# Fitting a minibinder to the tryptophan loop of CusF

A tryptophan, set in a loop close to a pair of methionines, is the landmark of this site on the Klebsiella copper binding protein CusF.

Target sequence: MNRQDDTVTTYSANGVIKTWRDNSVSIAHSPVAQLNWPAMTMNFALDDYQGEKLAAGQQVNFTFRQTDSGYALVSITAQ

Starting minibinder, 92 residues: SELEEKYKGLGDKIEEAAERAFDYLAEKGIYVEETMKAQAKNFGPPVRKGNIDFEDNAEELDEFAEVLEKYGDDPEELAKRFLKVLKKIINQ

All structures and binding outcomes here are computed, so experiments might tell a different story.

At the start, the binder's third helix lies across that tryptophan, target W37, and the nearby N36, P38, M40 and M42. The binder loop that follows pairs its backbone with the target strand at T41 and N43, and the fourth helix reaches target K18. Each trial edits the running best and is judged against it.

## Trial 1: D56E

D56E is predicted to make the binder tighter than the starting design, and it is carried forward. Early in the fourth helix, the longer glutamate still rests against target K18 and T41, but the salt bridge to K18 goes, as does the contact of binder I89 with target P38. These contacts do not explain the gain.

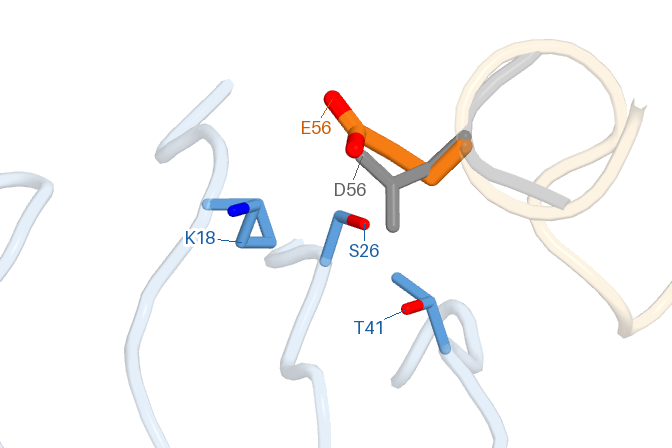
D56E, with the old side chain in gray, the new one in orange and target K18, S26 and T41 in blue. The close-ups each come from a single predicted structure, whose polar contacts are dashed; the text goes by what most predictions agree on, which may be fewer bonds.

## Trial 2: E56W

With E56W, predicted binding drops sharply, so glutamate stays. The variant cannot be placed reliably on the target. An indole may be awkward to fit where glutamate meets target K18 and T41 in this version of the binder, but there are no new contacts to check.

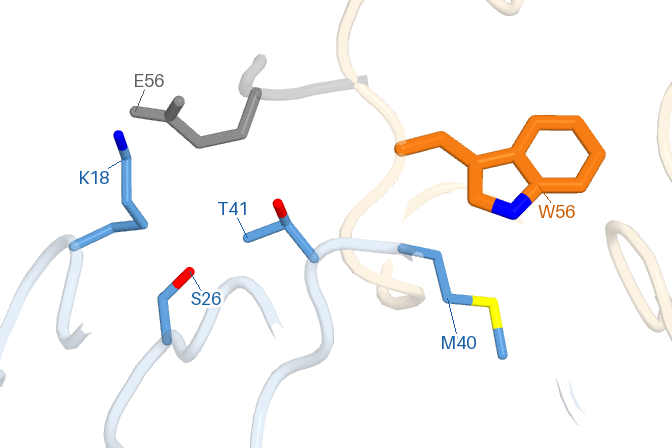
E56W laid onto the earlier design's pose, beside target K18, S26, M40 and T41.

## Trial 3: N42W/N51S/I52Y/N57Y

Think of N42W/N51S/I52Y/N57Y as a large downgrade to predicted binding; it is discarded. The replaced asparagines all hydrogen-bond to target backbone: binder N42 to L35 and N36, binder N51 to N43 and S69, and binder N57 to T41. Disturbing those bonds while adding aromatic bulk could be costly, but no dependable complex emerges and no single replacement can be blamed.

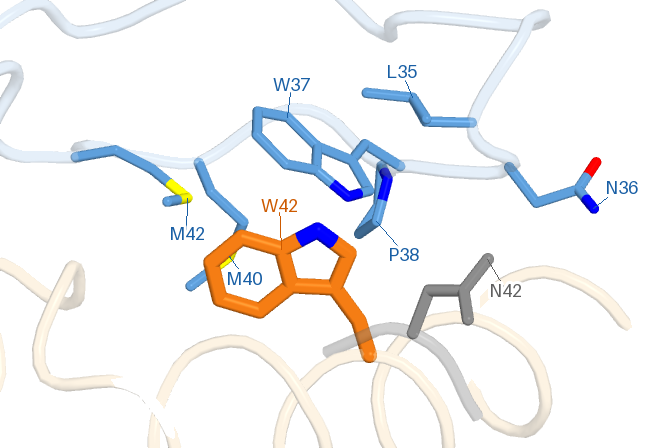
N42W among target L35, N36, W37, P38, M40 and M42.

## Trial 4: P46Q

P46Q likely gives a tighter binder in the model, and it becomes the running best. In the third helix, proline touches target M40 and M42; glutamine keeps both and reaches W37 too. Its length may help, as may restoring a backbone NH to the helix. Binder I52 and D53 also settle against target M40 and S26 respectively, although binder F43 leaves target P38.

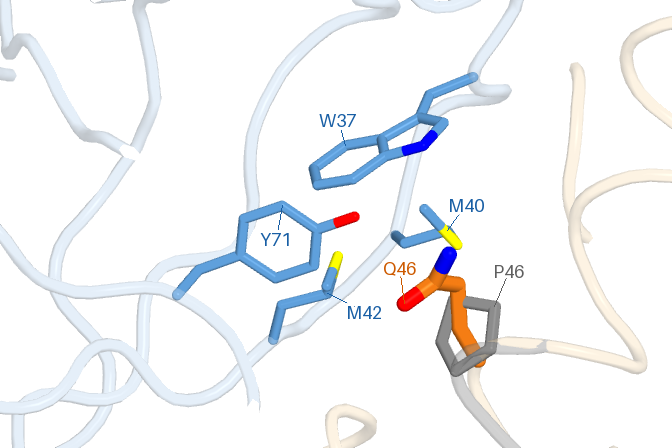
P46Q with target W37, M40, M42 and Y71.

## Trial 5: E56Y

Modelled binding falls with E56Y, which is not kept. Tyrosine lies against target K18 and T41 just as glutamate does, but offers the lysine no opposite charge. The third helix picks up contacts along the tryptophan loop, while binder I52 loses its backbone hydrogen bond to target N43, perhaps a poor exchange.

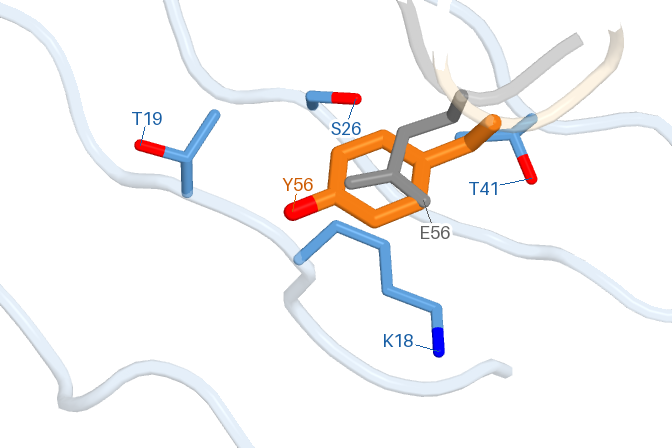
E56Y beside target K18, T19, S26 and T41.

## Trial 6: A38V/Q46M/D53Q/E56D

A38V/Q46M/D53Q/E56D amounts to a severe downgrade in computed binding and is set aside. It alters the side chains facing target N36 and the methionines, removes the charge that pairs with target R21, and undoes the first trial. Without a trustworthy bound structure, these effects cannot be separated.

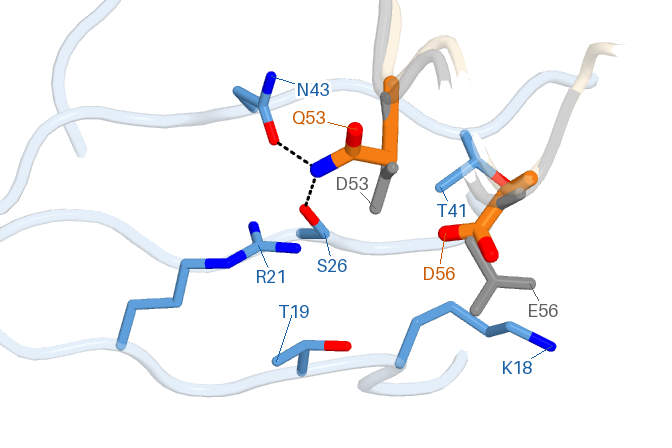
D53Q/E56D with target K18, T19, R21, S26, T41 and N43.

## Trial 7: D53T

D53T is expected to make a far looser binder than the running best, so aspartate stays. From the binder loop, its carboxylate forms a salt bridge with target R21 and a hydrogen bond with S26. Threonine preserves the backbone pairing with target T41 and touches N43, but loses those side-chain bonds. Backbone pairing alone seems insufficient here.

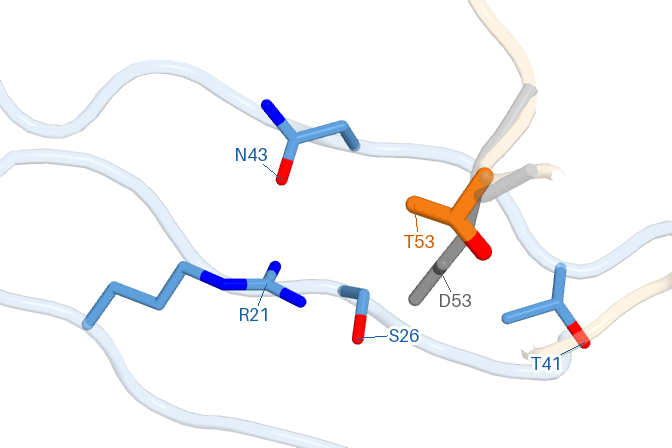
D53T facing target R21, S26, T41 and N43.

## Trial 8: Q39F

Given Q39F, predicted binding drops steeply, and the replacement is rejected. Glutamine on the third helix lies along target W37 and P38, whereas phenylalanine sits against P38 and M40. Binder N42 loses its hydrogen bond to target L35, and binder Q46 comes off target M40, suggesting that the ring unsettles its neighbors.

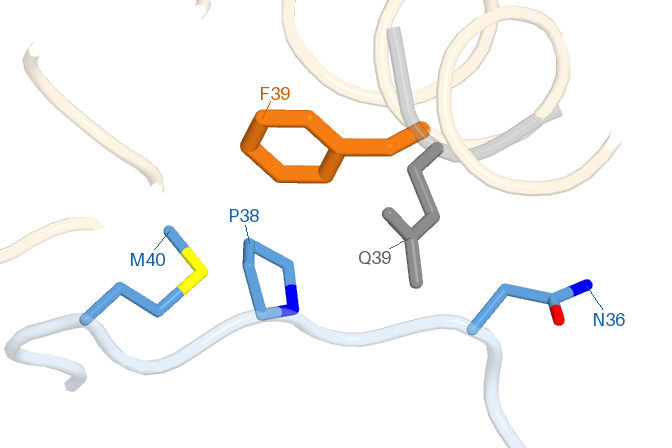
Q39F near target N36, P38 and M40, with the old binder laid onto the new pose.

## Trial 9: P45R/E60K

Think of P45R/E60K as an upgrade to predicted binding; both replacements go forward. Neither position, in the third and fourth helices respectively, holds a steady target contact before or after. Binder N42 gains packing against target W37 as binder Q39 gives it up. Removing a helical proline or adding positive charge might help, but the contacts leave the cause open.

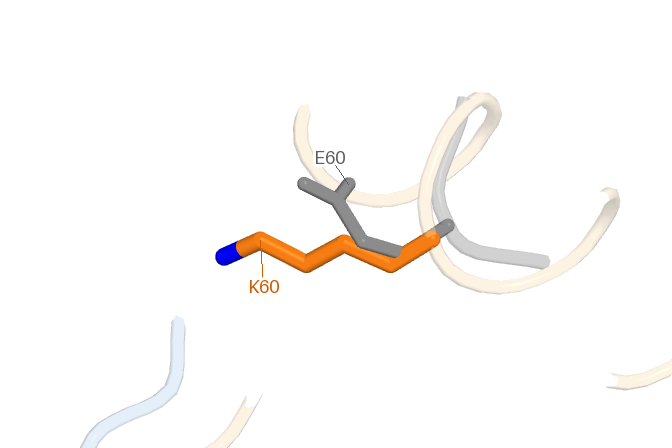
E60K, with no target residue close enough to be drawn.

## Trial 10: E5K/Y31P/E33D/E59K

E5K/Y31P/E33D/E59K is modelled as a tighter binder and becomes the running best. The replacements lie in the first helix, a loop and the fourth helix, all without lasting target contact. Elsewhere, binder I90 in the fifth helix gains a backbone-to-backbone hydrogen bond with target A39. The benefit is presumably indirect and belongs to the set as a whole.

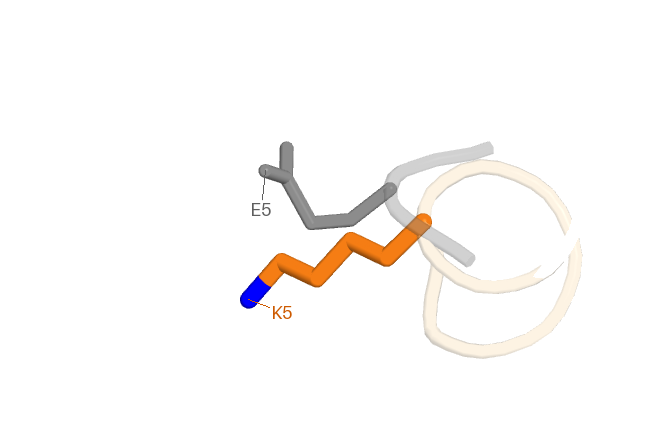
E5K, with no target residue near enough to show.

## Trial 11: E56W

With E56W on this background, computed binding stays about level, and glutamate is retained. Tryptophan keeps the packing against target K18 and T41 and adds a hydrogen bond to T19. The same replacement fares very badly in trial 2, so its cost evidently depends on the rest of the binder.

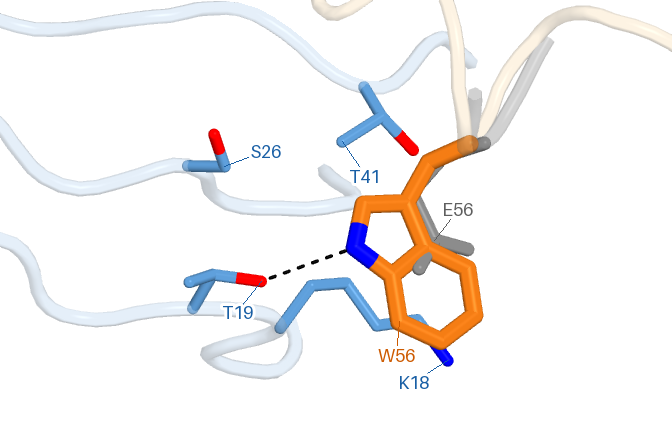
E56W beside target K18, T19, S26 and T41.

## Trial 12: E56L

E56L counts as a downgrade to predicted binding and is dropped. Leucine still touches target K18 and T41, but its side chain has no polar group. Hydrogen bonds that the running best has by now acquired also disappear, from binder Q46 to target Y71 and from binder K60 to the backbone of target A39. The penalty may arise partly there.

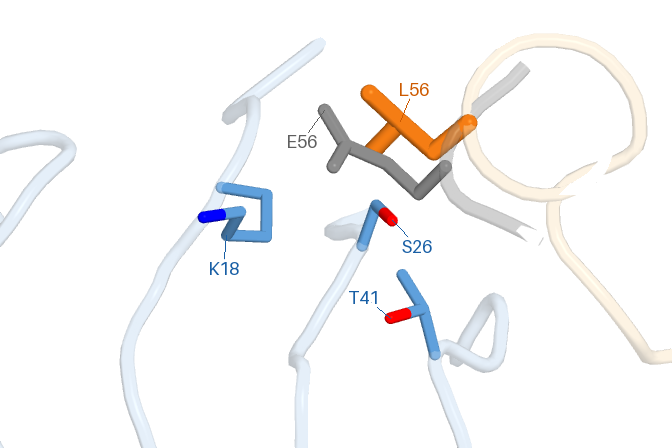
E56L with target K18, S26 and T41.

## Trial 13: N42H/K60Y

N42H/K60Y is predicted to loosen binding relative to the running best, which stands. Histidine hydrogen-bonds to target W37 and touches M40, but gives up asparagine's hold on the backbone of target L35 and N36. Tyrosine loses lysine's bond to target A39, although binder Q92 takes up that partner. Either replacement could be responsible.

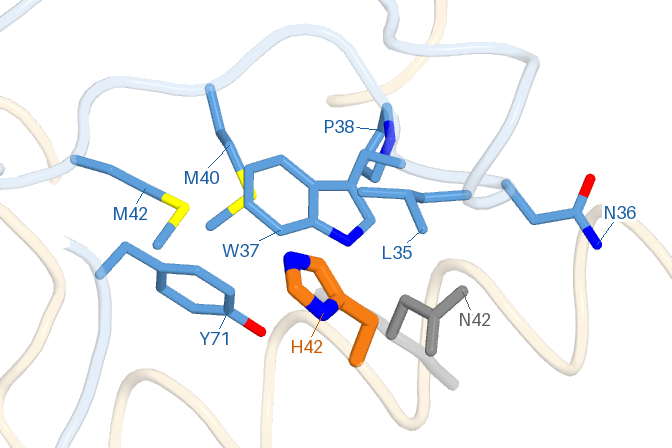
N42H among target L35, N36, W37, M40 and their neighbors.

## Trial 14: E56K

Predicted binding declines with E56K, so it is left behind. Packing against target K18 and T41 persists, but a positive charge now sits beside that lysine. Repulsion may shift the binder, which would fit binder Q46 losing target Y71 and binder I90 losing its backbone bond to target A39.

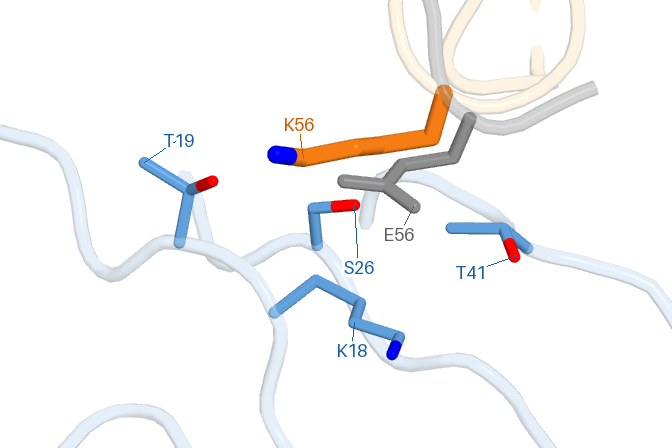
E56K next to target K18, T19, S26 and T41.

## Trial 15: N57R

Read N57R as a downgrade to modelled binding; asparagine stays. From the fourth helix, its short amide hydrogen-bonds to the backbone of target T41, whereas arginine merely leans on that residue. A new salt bridge between binder E55 and target R21 apparently cannot offset this and the contacts lost at target N36, P38 and Y71.

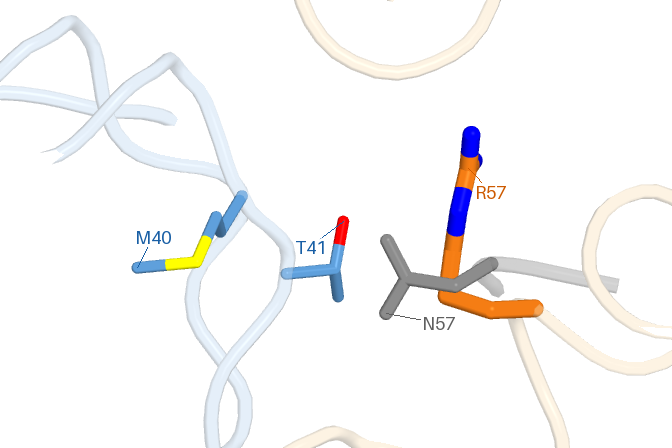
N57R with target M40 and T41.

## Trial 16: I89W

I89W is expected to make the binder neither tighter nor looser, and it is not adopted. Both side chains only graze target A39 from the fifth helix, so the larger ring seems to find nothing more to cover. Binder F43 loses contact with target P38 at little apparent cost.

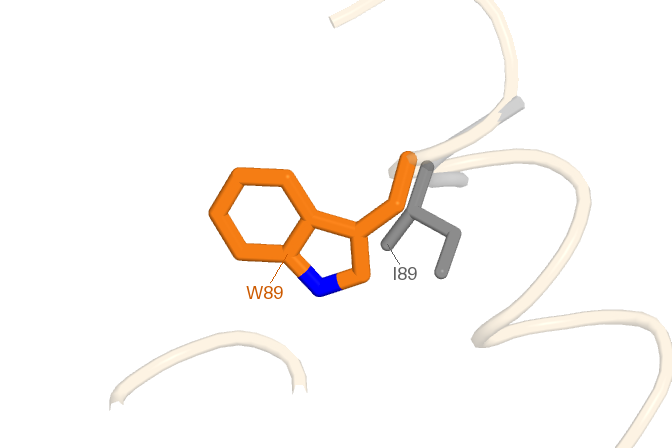
I89W, with no target residue close enough to appear.

## Trial 17: Q39A/I90V

Given Q39A/I90V, computed binding drops, and neither is kept. Alanine touches only target P38, where glutamine spans N36 through P38. Valine loses isoleucine's packing against target P38 and its backbone bond to A39, just brushing P31 instead. Both truncations thin the cover over this target loop, and either may matter.

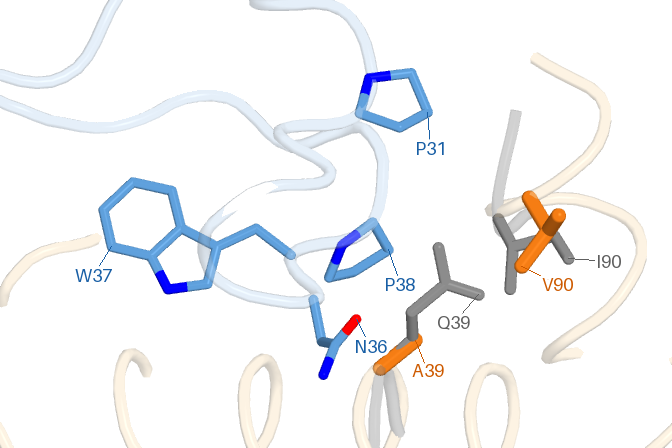
Q39A/I90V around target P31, N36, W37 and P38.

## Trial 18: Q39Y/Q46P/I52V/K60E

Think of Q39Y/Q46P/I52V/K60E as a major downgrade to predicted binding, leaving the running best unchanged. Tyrosine and valine keep their predecessors' contacts. Proline, however, loses target Y71, glutamate loses target A39, and binder I90 lets go of target P38 and A39. Reversing P46Q and E60K is a plausible cause, though the ring at binder position 39 may contribute.

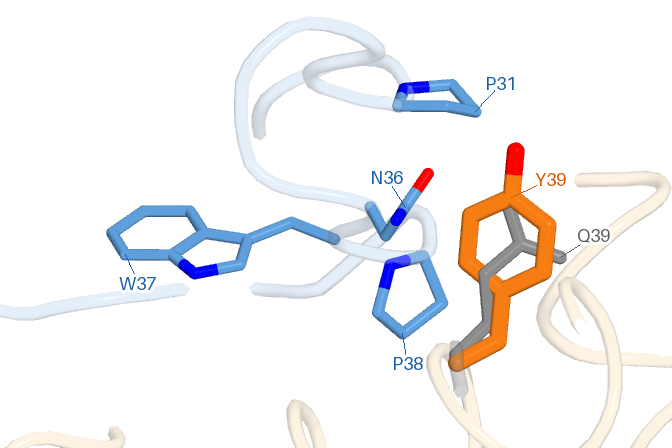
Q39Y beside target P31, N36, W37 and P38.

## Trial 19: Q39V

Q39V likely leaves modelled binding about where it is, and glutamine stays. Valine touches target N36 and P38 without reaching W37, which suggests that this position can do without the tryptophan contact.

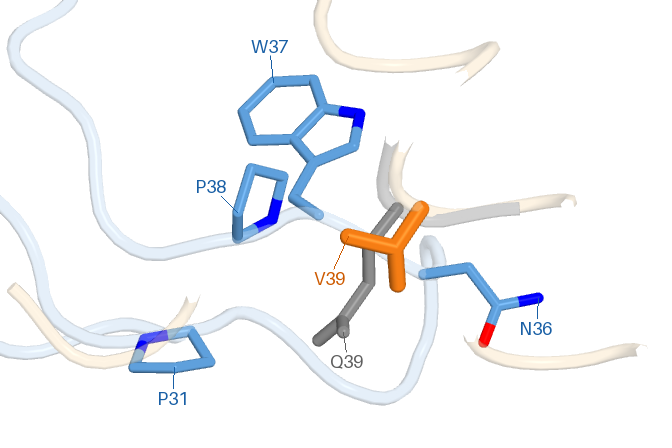
Q39V with target P31, N36, W37 and P38.

## The final design

The overall best is the design from trial 10, carrying E5K/Y31P/E33D/P45R/P46Q/D56E/E59K/E60K. It is predicted to bind far better than the start, with a confidently modelled interface.

Final sequence: SELEKKYKGLGDKIEEAAERAFDYLAEKGIPVDETMKAQAKNFGRQVRKGNIDFEENAKKLDEFAEVLEKYGDDPEELAKRFLKVLKKIINQ

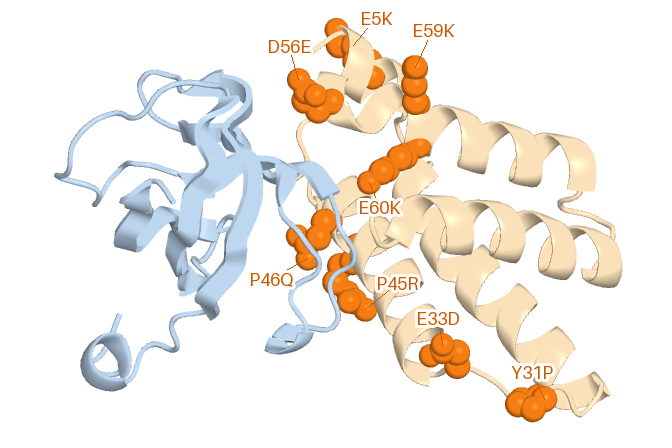
The final complex, with the target in pale blue, the binder in pale orange and side chains that differ from the start as orange spheres.

## What CusF wants from a binder

The predictions favor a helix that covers the target's tryptophan loop and methionines, largely with amide side chains. Binder N42 bonds to the backbone of target L35 and N36 while resting on W37, and binder Q46 crosses target M40 and M42 to bond with Y71. Binder F43 adds hydrophobic cover over target P38 and M40. Binder position 39 accepts glutamine or valine, but phenylalanine does badly.

Along the target strand, they favor backbone bonds from binder residues 51 to 53, aspartate at binder 53 for target R21 and S26, and asparagine at binder 57 for the backbone of target T41. Nothing tried beats glutamate at binder 56, beside target K18. Binder K60 and I90 hold the backbone of target A39, although neither is tested alone.

The predictions argue against proline at binder 46, threonine at 53, arginine at 57, and leucine, tyrosine or lysine at 56, where tryptophan is at best neutral. More generally, they discourage trading a well-placed hydrogen bond for extra bulk.